The starting design was an 82-residue minibinder whose two long helices lay along a mostly helical face of the target, an ESX-1 secretion-associated protein from Segniliparus. All structures and changes in binding described here were computed, not measured.

Target sequence: MQPAEVRRIGSELQGDGNQVGRIETDVITAGNLLVSALSGTPAASSAQGFATGTAQLGESMNKYHDYLVAFGQSLISAAASYEKIDEHHGRAFASVENKIDQADAPFRGFQG

Starting design: MDKFSKKRLKKLKNPRKILDGLVAFVDALFKLVKEFFEEAEDDDDYDDDAEEYFDEIFDAFDELRDDFKKVKKRLKKFLKIS

Backbone model:
Amino acid sequence: MQPAEVRRIGSELQGDGNQVGRIETDVITAGNLLVSALSGTPAASSAQGFATGTAQLGESMNKYHDYLVAFGQSLISAAASYEKIDEHHGRAFASVENKIDQADAPFRGFQG
Amino acid sequence: MDKFSKKRLKKLKNPRKILDGLVAFVDALFKLVKEFFEEAEDDDDYDDDAEEYFDEIFDAFDELRDDFKKVKKRLKKFLKIS
Repeated sequence: MQPAEVRRIGSELQGDGNQVGRIETDVITAGNLLVSALSGTPAASSAQGFATGTAQLGESMNKYHDYLVAFGQSLISAAASYEKIDEHHGRAFASVENKIDQADAPFRGFQG
Repeated sequence: MDKFSKKRLKKLKNPRKILDGLVAFVDALFKLVKEFFEEAEDDDDYDDDAEEYFDEIFDAFDELRDDFKKVKKRLKKFLKIS
């Protein structure tokens, strides 16, 4: 294993996770403006469907964001502990595994 | 260490299922937005500001799709070096 490369991938995944949070803000902002712009038109019921979809997307993106940050942190911890004897890593991985299991449920319900 | 990391990553196979699900969800939402755009564009009351907001949403989805591609690539790289 290459600890320095694993640490770098972990940091990059954390960055990827943070980018999801920024994209979510942009989607919600634009979606709210779009729903407002169409509220008095024949497209109003489609706007409601879109509002529901963007709320579910935002919820899923939040869980995905948390997952990526936690997984990236787990890789950083693994790389650091490879350089030292590690009893602490077992607890860190168990914590990440828990968050992953929680994050899976909304996607399964939505995608069906 | 490599063995330990691979074992933990295999236990975390749910991350790939979550990522694949999220990509499929974004594609489904793209379809809904396209139908929405076509419906609004055919309407005489279509607001030009609405078109701008559609464009912003499409751009955000492209960014999200790009982010997913990066994540997949990094995970593949991790598996090869671990």

The binder's first helix set hydrophobic side chains against target Phe50, Leu57, Tyr64, Tyr67 and Phe71. Its second helix ran from target Leu34 toward Ile9, passing the target's acidic Asp26, Asp16 and Glu12.

The first variant combined the binder swaps Lys11Gln and Pro15Leu, and was predicted to bind more tightly. Proline had touched only target Tyr67, whereas leucine also reached Tyr64, Leu68 and Phe71. Position 11 went from grazing target Glu97 to resting against Phe71 and Phe110, and in the shifted pose binder Arg8 hydrogen-bonded to target Ser74. Leucine suits both a helix and an aromatic patch, although its contribution could not be separated from the glutamine's. This became the running best.

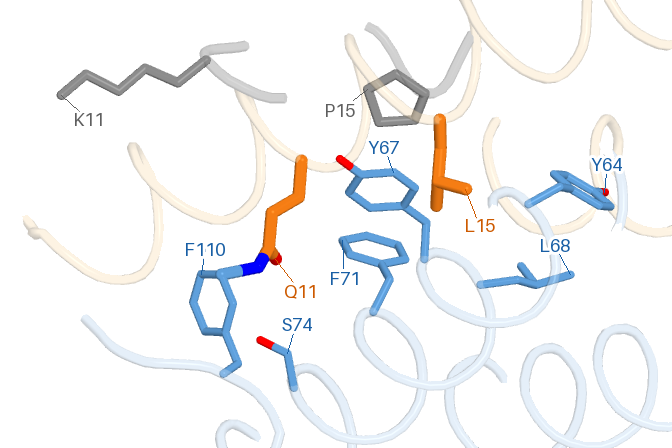
Lys11Gln and Pro15Leu near target Tyr64, Tyr67, Leu68 and Phe71, with the old binder laid onto the new pose (old side chains gray, new ones orange, target residues blue). Each close-up shows one of several predicted models, with close polar atoms joined by dashes; the text counts only contacts that most of the models share.

Leu29Ala with Phe68Tyr weakened predicted binding, so neither was kept. Binder Leu29 had covered target Gly53 and Leu57, while alanine made no lasting contact. At position 68, tyrosine only brushed target Tyr64, against which phenylalanine had packed. Either the lost bulk or the added hydroxyl could have been responsible.

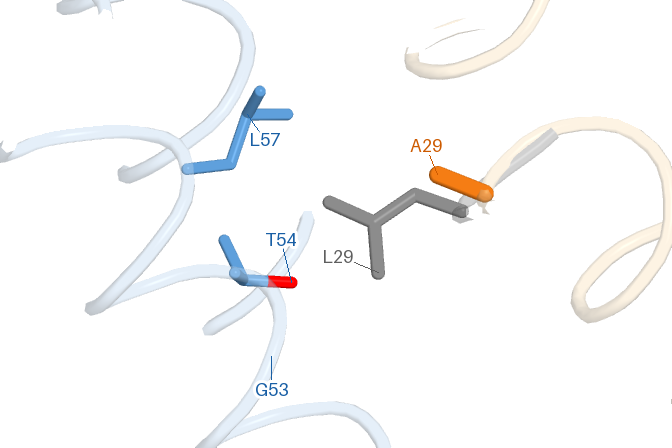
Leu29Ala beside target Gly53, Thr54 and Leu57.

With Arg8Asn and Val71Lys, predicted binding was much weaker. The pose moved, and position 8 lost its hydrogen bond to target Ser74. Valine had sat against target Leu13, Asp16 and Leu68; lysine formed a salt bridge with Asp16 but left Leu68. Putting a charge in a partly hydrophobic site may have cost more than the bridge returned.

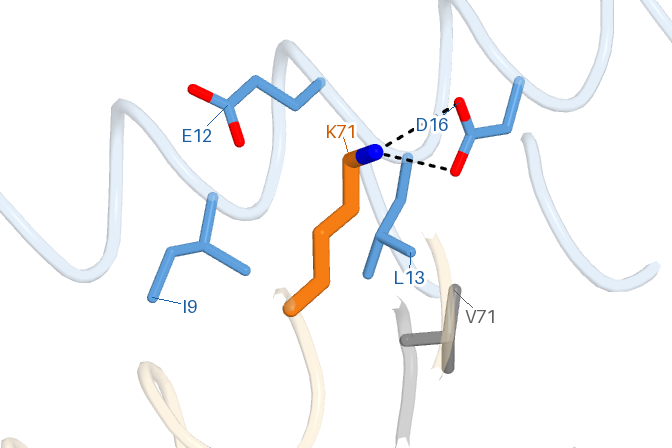
Val71Lys near target Glu12, Leu13 and Asp16, with the old binder overlaid on the new pose.

Arg8Lys plus Lys70Arg left predicted binding about the same. Lysine at 8 preserved the hydrogen bond to target Ser74, and arginine at 70 turned a glancing contact with target Asp16 into a salt bridge. Meanwhile binder Val71 and Phe78 each lost some hydrophobic contact, which may have offset any gain. The running best stayed as it was.

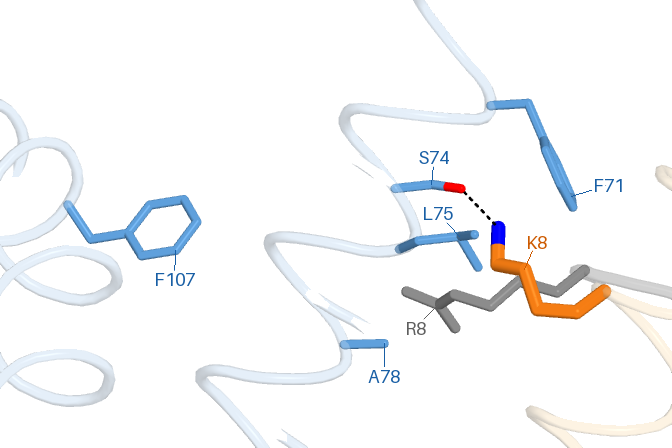
Arg8Lys among target Phe71, Ser74, Leu75 and Ala78.

The variant carrying Leu19Ser and Ile81Phe was predicted to bind more weakly. Small, polar serine gave up leucine's contact with target Tyr64. Phenylalanine at 81 lost isoleucine's contact with target Val6, though its backbone hydrogen-bonded to that of target Gln2. The pose also shifted, taking binder Gln11 and Leu15 off target Phe71, so looser packing along the first helix was a plausible cause.

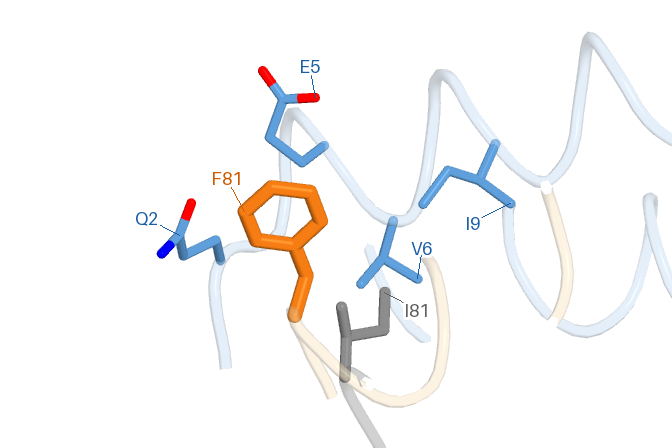
Ile81Phe beside target Gln2, Glu5, Val6 and Ile9.

Glu63Arg and Arg74Lys together made predicted binding stronger. Position 63 still lay against target Ile23, but now formed a salt bridge with Asp26, a target residue that the starting glutamate had faced with a like charge. Lysine at 74 kept the bridge to target Asp16 and lost the one to Glu12. The charge reversal looked the likelier explanation, but it was never tested alone. Both swaps joined the running best.

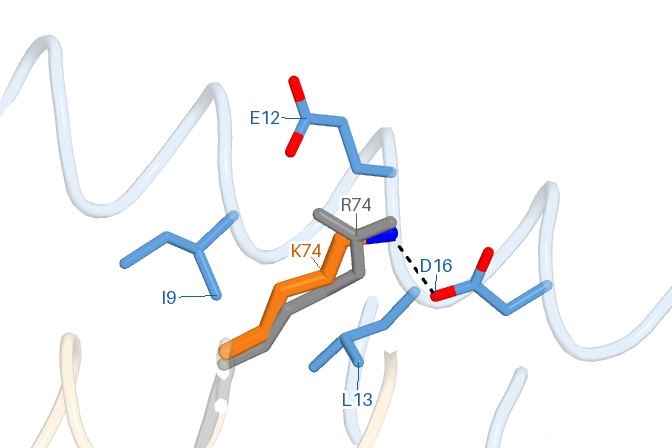
Arg74Lys near target Ile9, Glu12, Leu13 and Asp16.

Ala50Glu with Leu64Phe gave far weaker predicted binding. Beforehand, binder Ala50 had touched target Leu38, and binder Leu64 had sat against target Ile23 and Met61. The variant could not be placed reliably on the target, so there were no trustworthy new contacts to explain the drop.

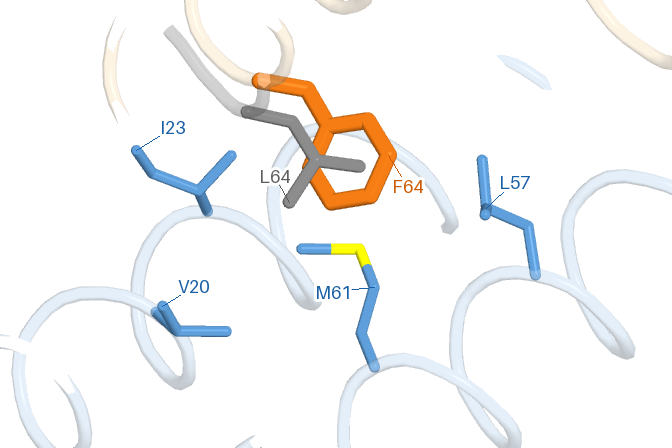
Leu64Phe with target Val20, Ile23, Leu57 and Met61.

Leu64Phe alone was predicted to bind more weakly than the running best. The ring kept target Ile23 and Met61 and added Val20, Tyr64 and Phe107. However, the binder shifted, and its Leu15, Val26 and Phe61 lost contact with target Phe71, Leu57 and Phe50, respectively. The larger side chain apparently gained neighbours at the expense of the fit elsewhere.

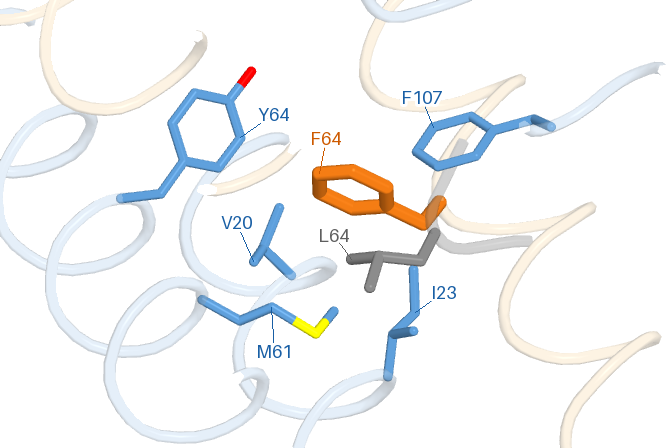
Leu64Phe near target Val20, Ile23, Met61 and Tyr64, with the old binder overlaid on the new pose.

Pairing Phe36Arg with Ile57Phe made little difference to predicted binding. Phenylalanine at 36 had spanned target Leu38, Ala43, Ser46 and Ala47, of which arginine retained only Ser46. The new ring at 57 kept target Ala30 and Phe50 and extended to Val27 and Gly31. Packing was redistributed without evident benefit, and neither swap was carried forward.

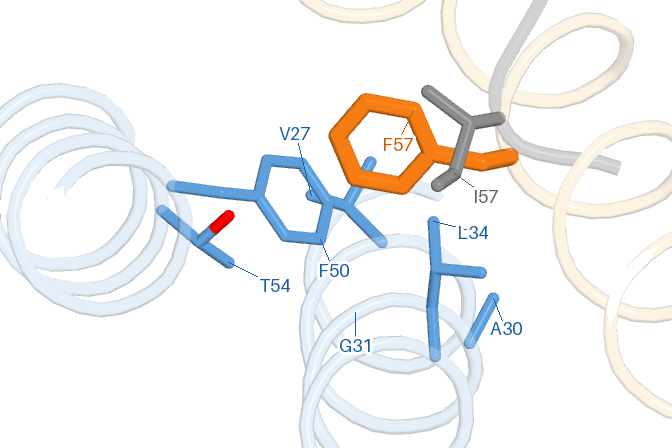
Ile57Phe among target Val27, Ala30, Gly31 and Phe50.

When Arg8Asn was tried by itself, predicted binding was essentially unchanged. Asparagine lost arginine's hydrogen bond to the backbone of target Ser74, but still bonded to that serine and touched target Leu75. This pointed to Val71Lys as the main problem in the earlier pair, although the running best had changed in between.

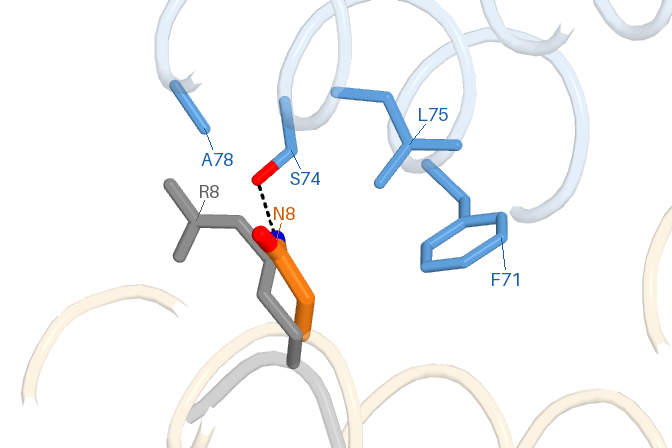
Arg8Asn beside target Phe71, Ser74, Leu75 and Ala78.

Predicted binding was weaker with Leu22Ile and Tyr53Trp. Isoleucine met target Ser60 and Tyr64 just as leucine had, while tryptophan kept target Leu33 and Leu34 but lost Ala37. The pose moved, and binder Phe36, Ala50 and Phe61 all gave up some contact. Either the branching of isoleucine or the bulk of tryptophan might have disturbed how the helices sat.

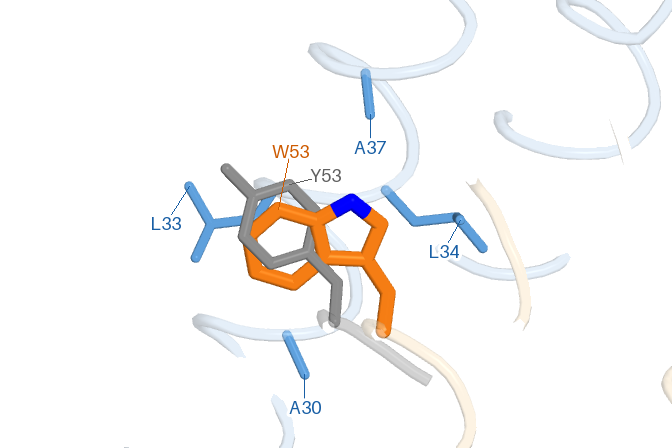
Tyr53Trp near target Ala30, Leu33, Leu34 and Ala37.

A variant with Leu15Phe and Val33Trp was predicted to bind far more weakly. Phenylalanine at 15 stayed on target Tyr64, Tyr67 and Leu68 but missed Phe71, and tryptophan only skimmed target Phe50, where valine had rested. Binder Gln11 also lost its hold on target Phe71 and Ser74. At least one of these sites probably had no room for a large ring.

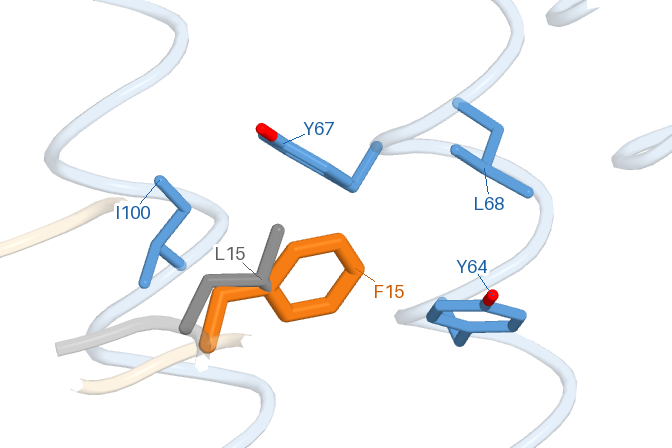
Leu15Phe beside target Tyr64, Tyr67 and Leu68, with the old binder overlaid on the new pose.

Phe36Arg on its own left predicted binding about level and was not kept. The ring's packing across target Leu38, Ala43, Ser46 and Ala47 dwindled to a faint touch on Ser46. That suggested these contacts contributed less than their extent implied.

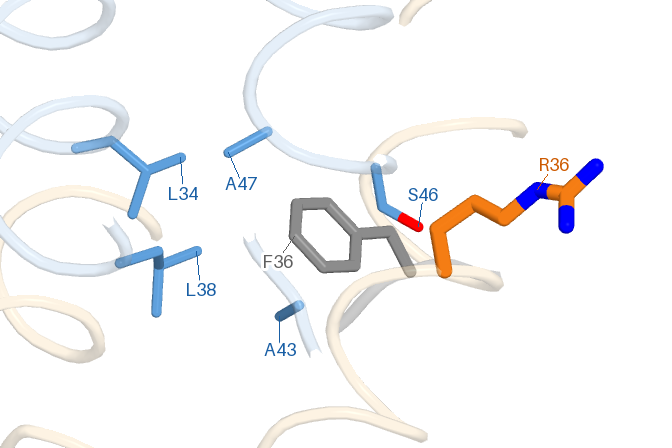
Phe36Arg among target Leu38, Ala43, Ser46 and Ala47.

The single swap Leu29Phe strengthened predicted binding. The ring retained leucine's contacts with target Gly53 and Leu57 and added Phe50 and Thr54, while binder Glu39 gained a hydrogen bond to target Ser46. Glycine leaves a hollow on a helix surface, and phenylalanine probably filled it better, a reading consistent with the earlier setback for the pair containing Leu29Ala. This variant became the running best.

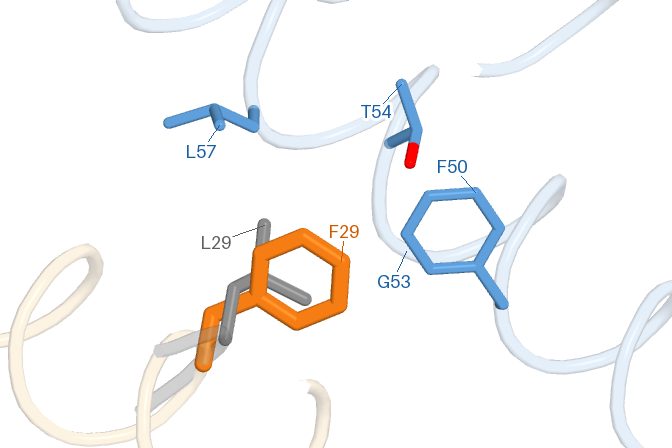
Leu29Phe beside target Phe50, Gly53, Thr54 and Leu57.

Ala40Val and Asp47Ser had no clear effect on predicted binding. Valine leaned on target Leu38 as alanine had, and position 47, in the binder's loop, remained at the very edge of contact with target Ala37. Neither found a new partner, and neither was retained.

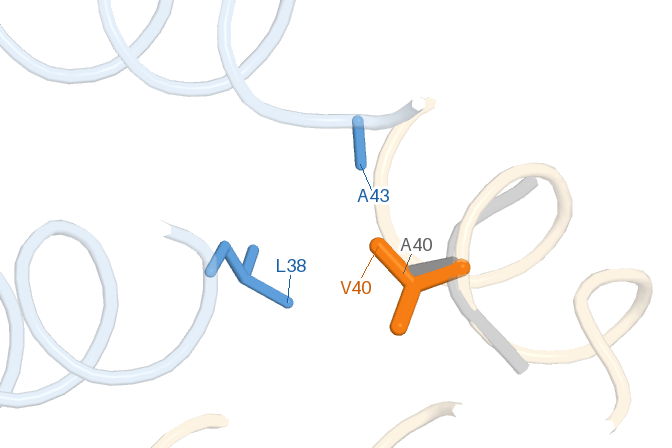
Ala40Val near target Leu38 and Ala43.

With Leu12Ala and Glu56Ile, predicted binding held roughly steady. Alanine still reached target Phe71, suggesting that leucine's full length was unnecessary there. Isoleucine settled against target Ala30, which glutamate had only grazed, but some packing disappeared elsewhere. The running best was unchanged.

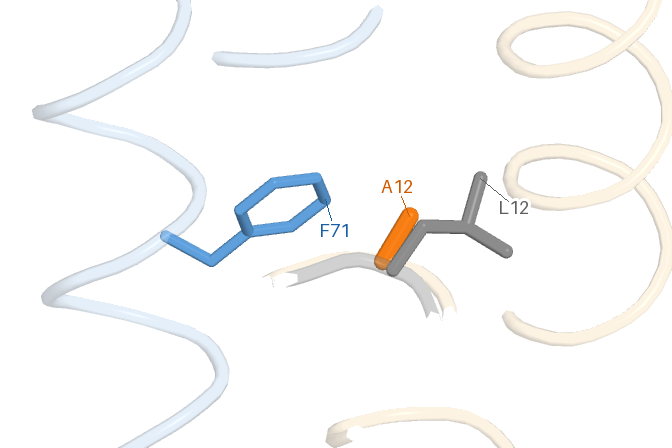
Leu12Ala beside target Phe71.

Leu19Ala made predicted binding much weaker. Leucine had lain against target Tyr64, whereas alanine had no consistent partner. The binder shifted, and its Arg8 lost both target Ala78 and the hydrogen bond to the backbone of target Ser74. Despite its modest footprint, Leu19 seemed to help seat the first helix, as the variant containing Leu19Ser had also hinted.

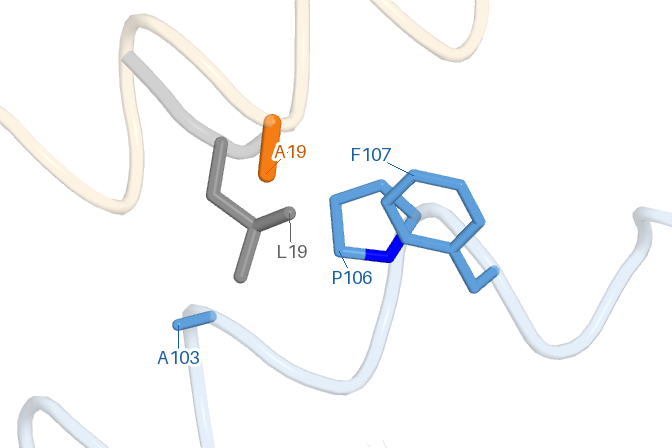
Leu19Ala with target Ala103, Pro106 and Phe107, with the old binder overlaid on the new pose.

Leu19Ala combined with Tyr53Ala was predicted to bind more weakly than the running best. Here alanine at 19 did reach target Tyr64, and alanine at 53 kept target Leu33 and Leu34 while losing Ala37. Binder Arg8 and Glu39 each lost a hydrogen bond. The drop was smaller than with Leu19Ala alone, perhaps because the pose held, but the contacts did not show why removing the tyrosine would allow that.

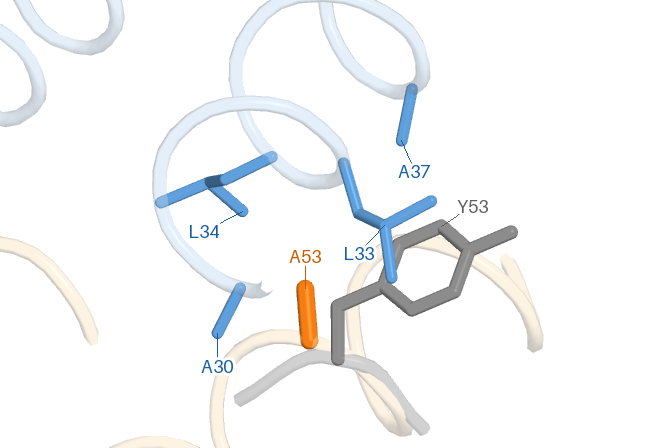
Tyr53Ala near target Ala30, Leu33, Leu34 and Ala37.

The best design overall carried Lys11Gln, Pro15Leu, Leu29Phe, Glu63Arg and Arg74Lys. It was predicted to bind far more tightly than the starting design, with a confidently modelled interface.

Final design: MDKFSKKRLKQLKNLRKILDGLVAFVDAFFKLVKEFFEEAEDDDDYDDDAEEYFDEIFDAFDRLRDDFKKVKKKLKKFLKIS

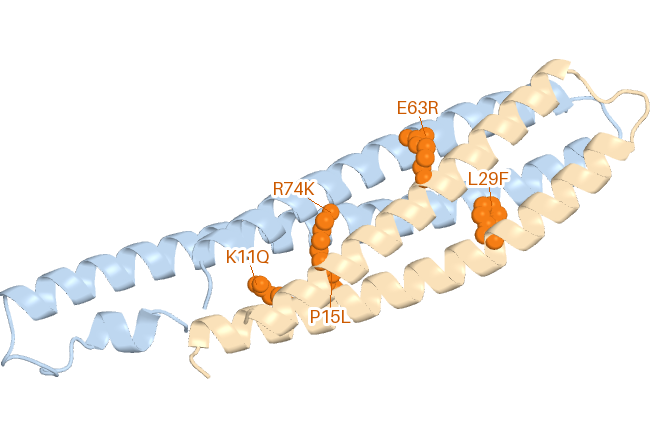
The whole final complex, with the target pale blue, the binder pale orange and the side chains that differ from the start as orange spheres.

Taken together, the predictions favored hydrophobic side chains sized to each site. On the binder's first helix, that meant leucine at 15 among target Tyr64, Tyr67, Leu68 and Phe71, leucine at 19 against target Tyr64, and phenylalanine at 29 over target Gly53. On the second, it meant leucine at 64 against target Ile23 and Met61, and probably a small nonpolar residue such as valine at 71.

Around that core, the favored design offered hydrogen-bonding side chains at 8 and 11 to target Ser74, and positive charges at 63 and 74 to target Asp26 and Asp16. Binder positions 8, 12, 36, 40, 47 and 56 were comparatively forgiving. The predictions argued most directly against shrinking Leu19 or enlarging Leu64 to phenylalanine. With less certainty, since the swaps came in pairs, they also disfavored alanine at 29, lysine at 71 and large rings at 15 and 33.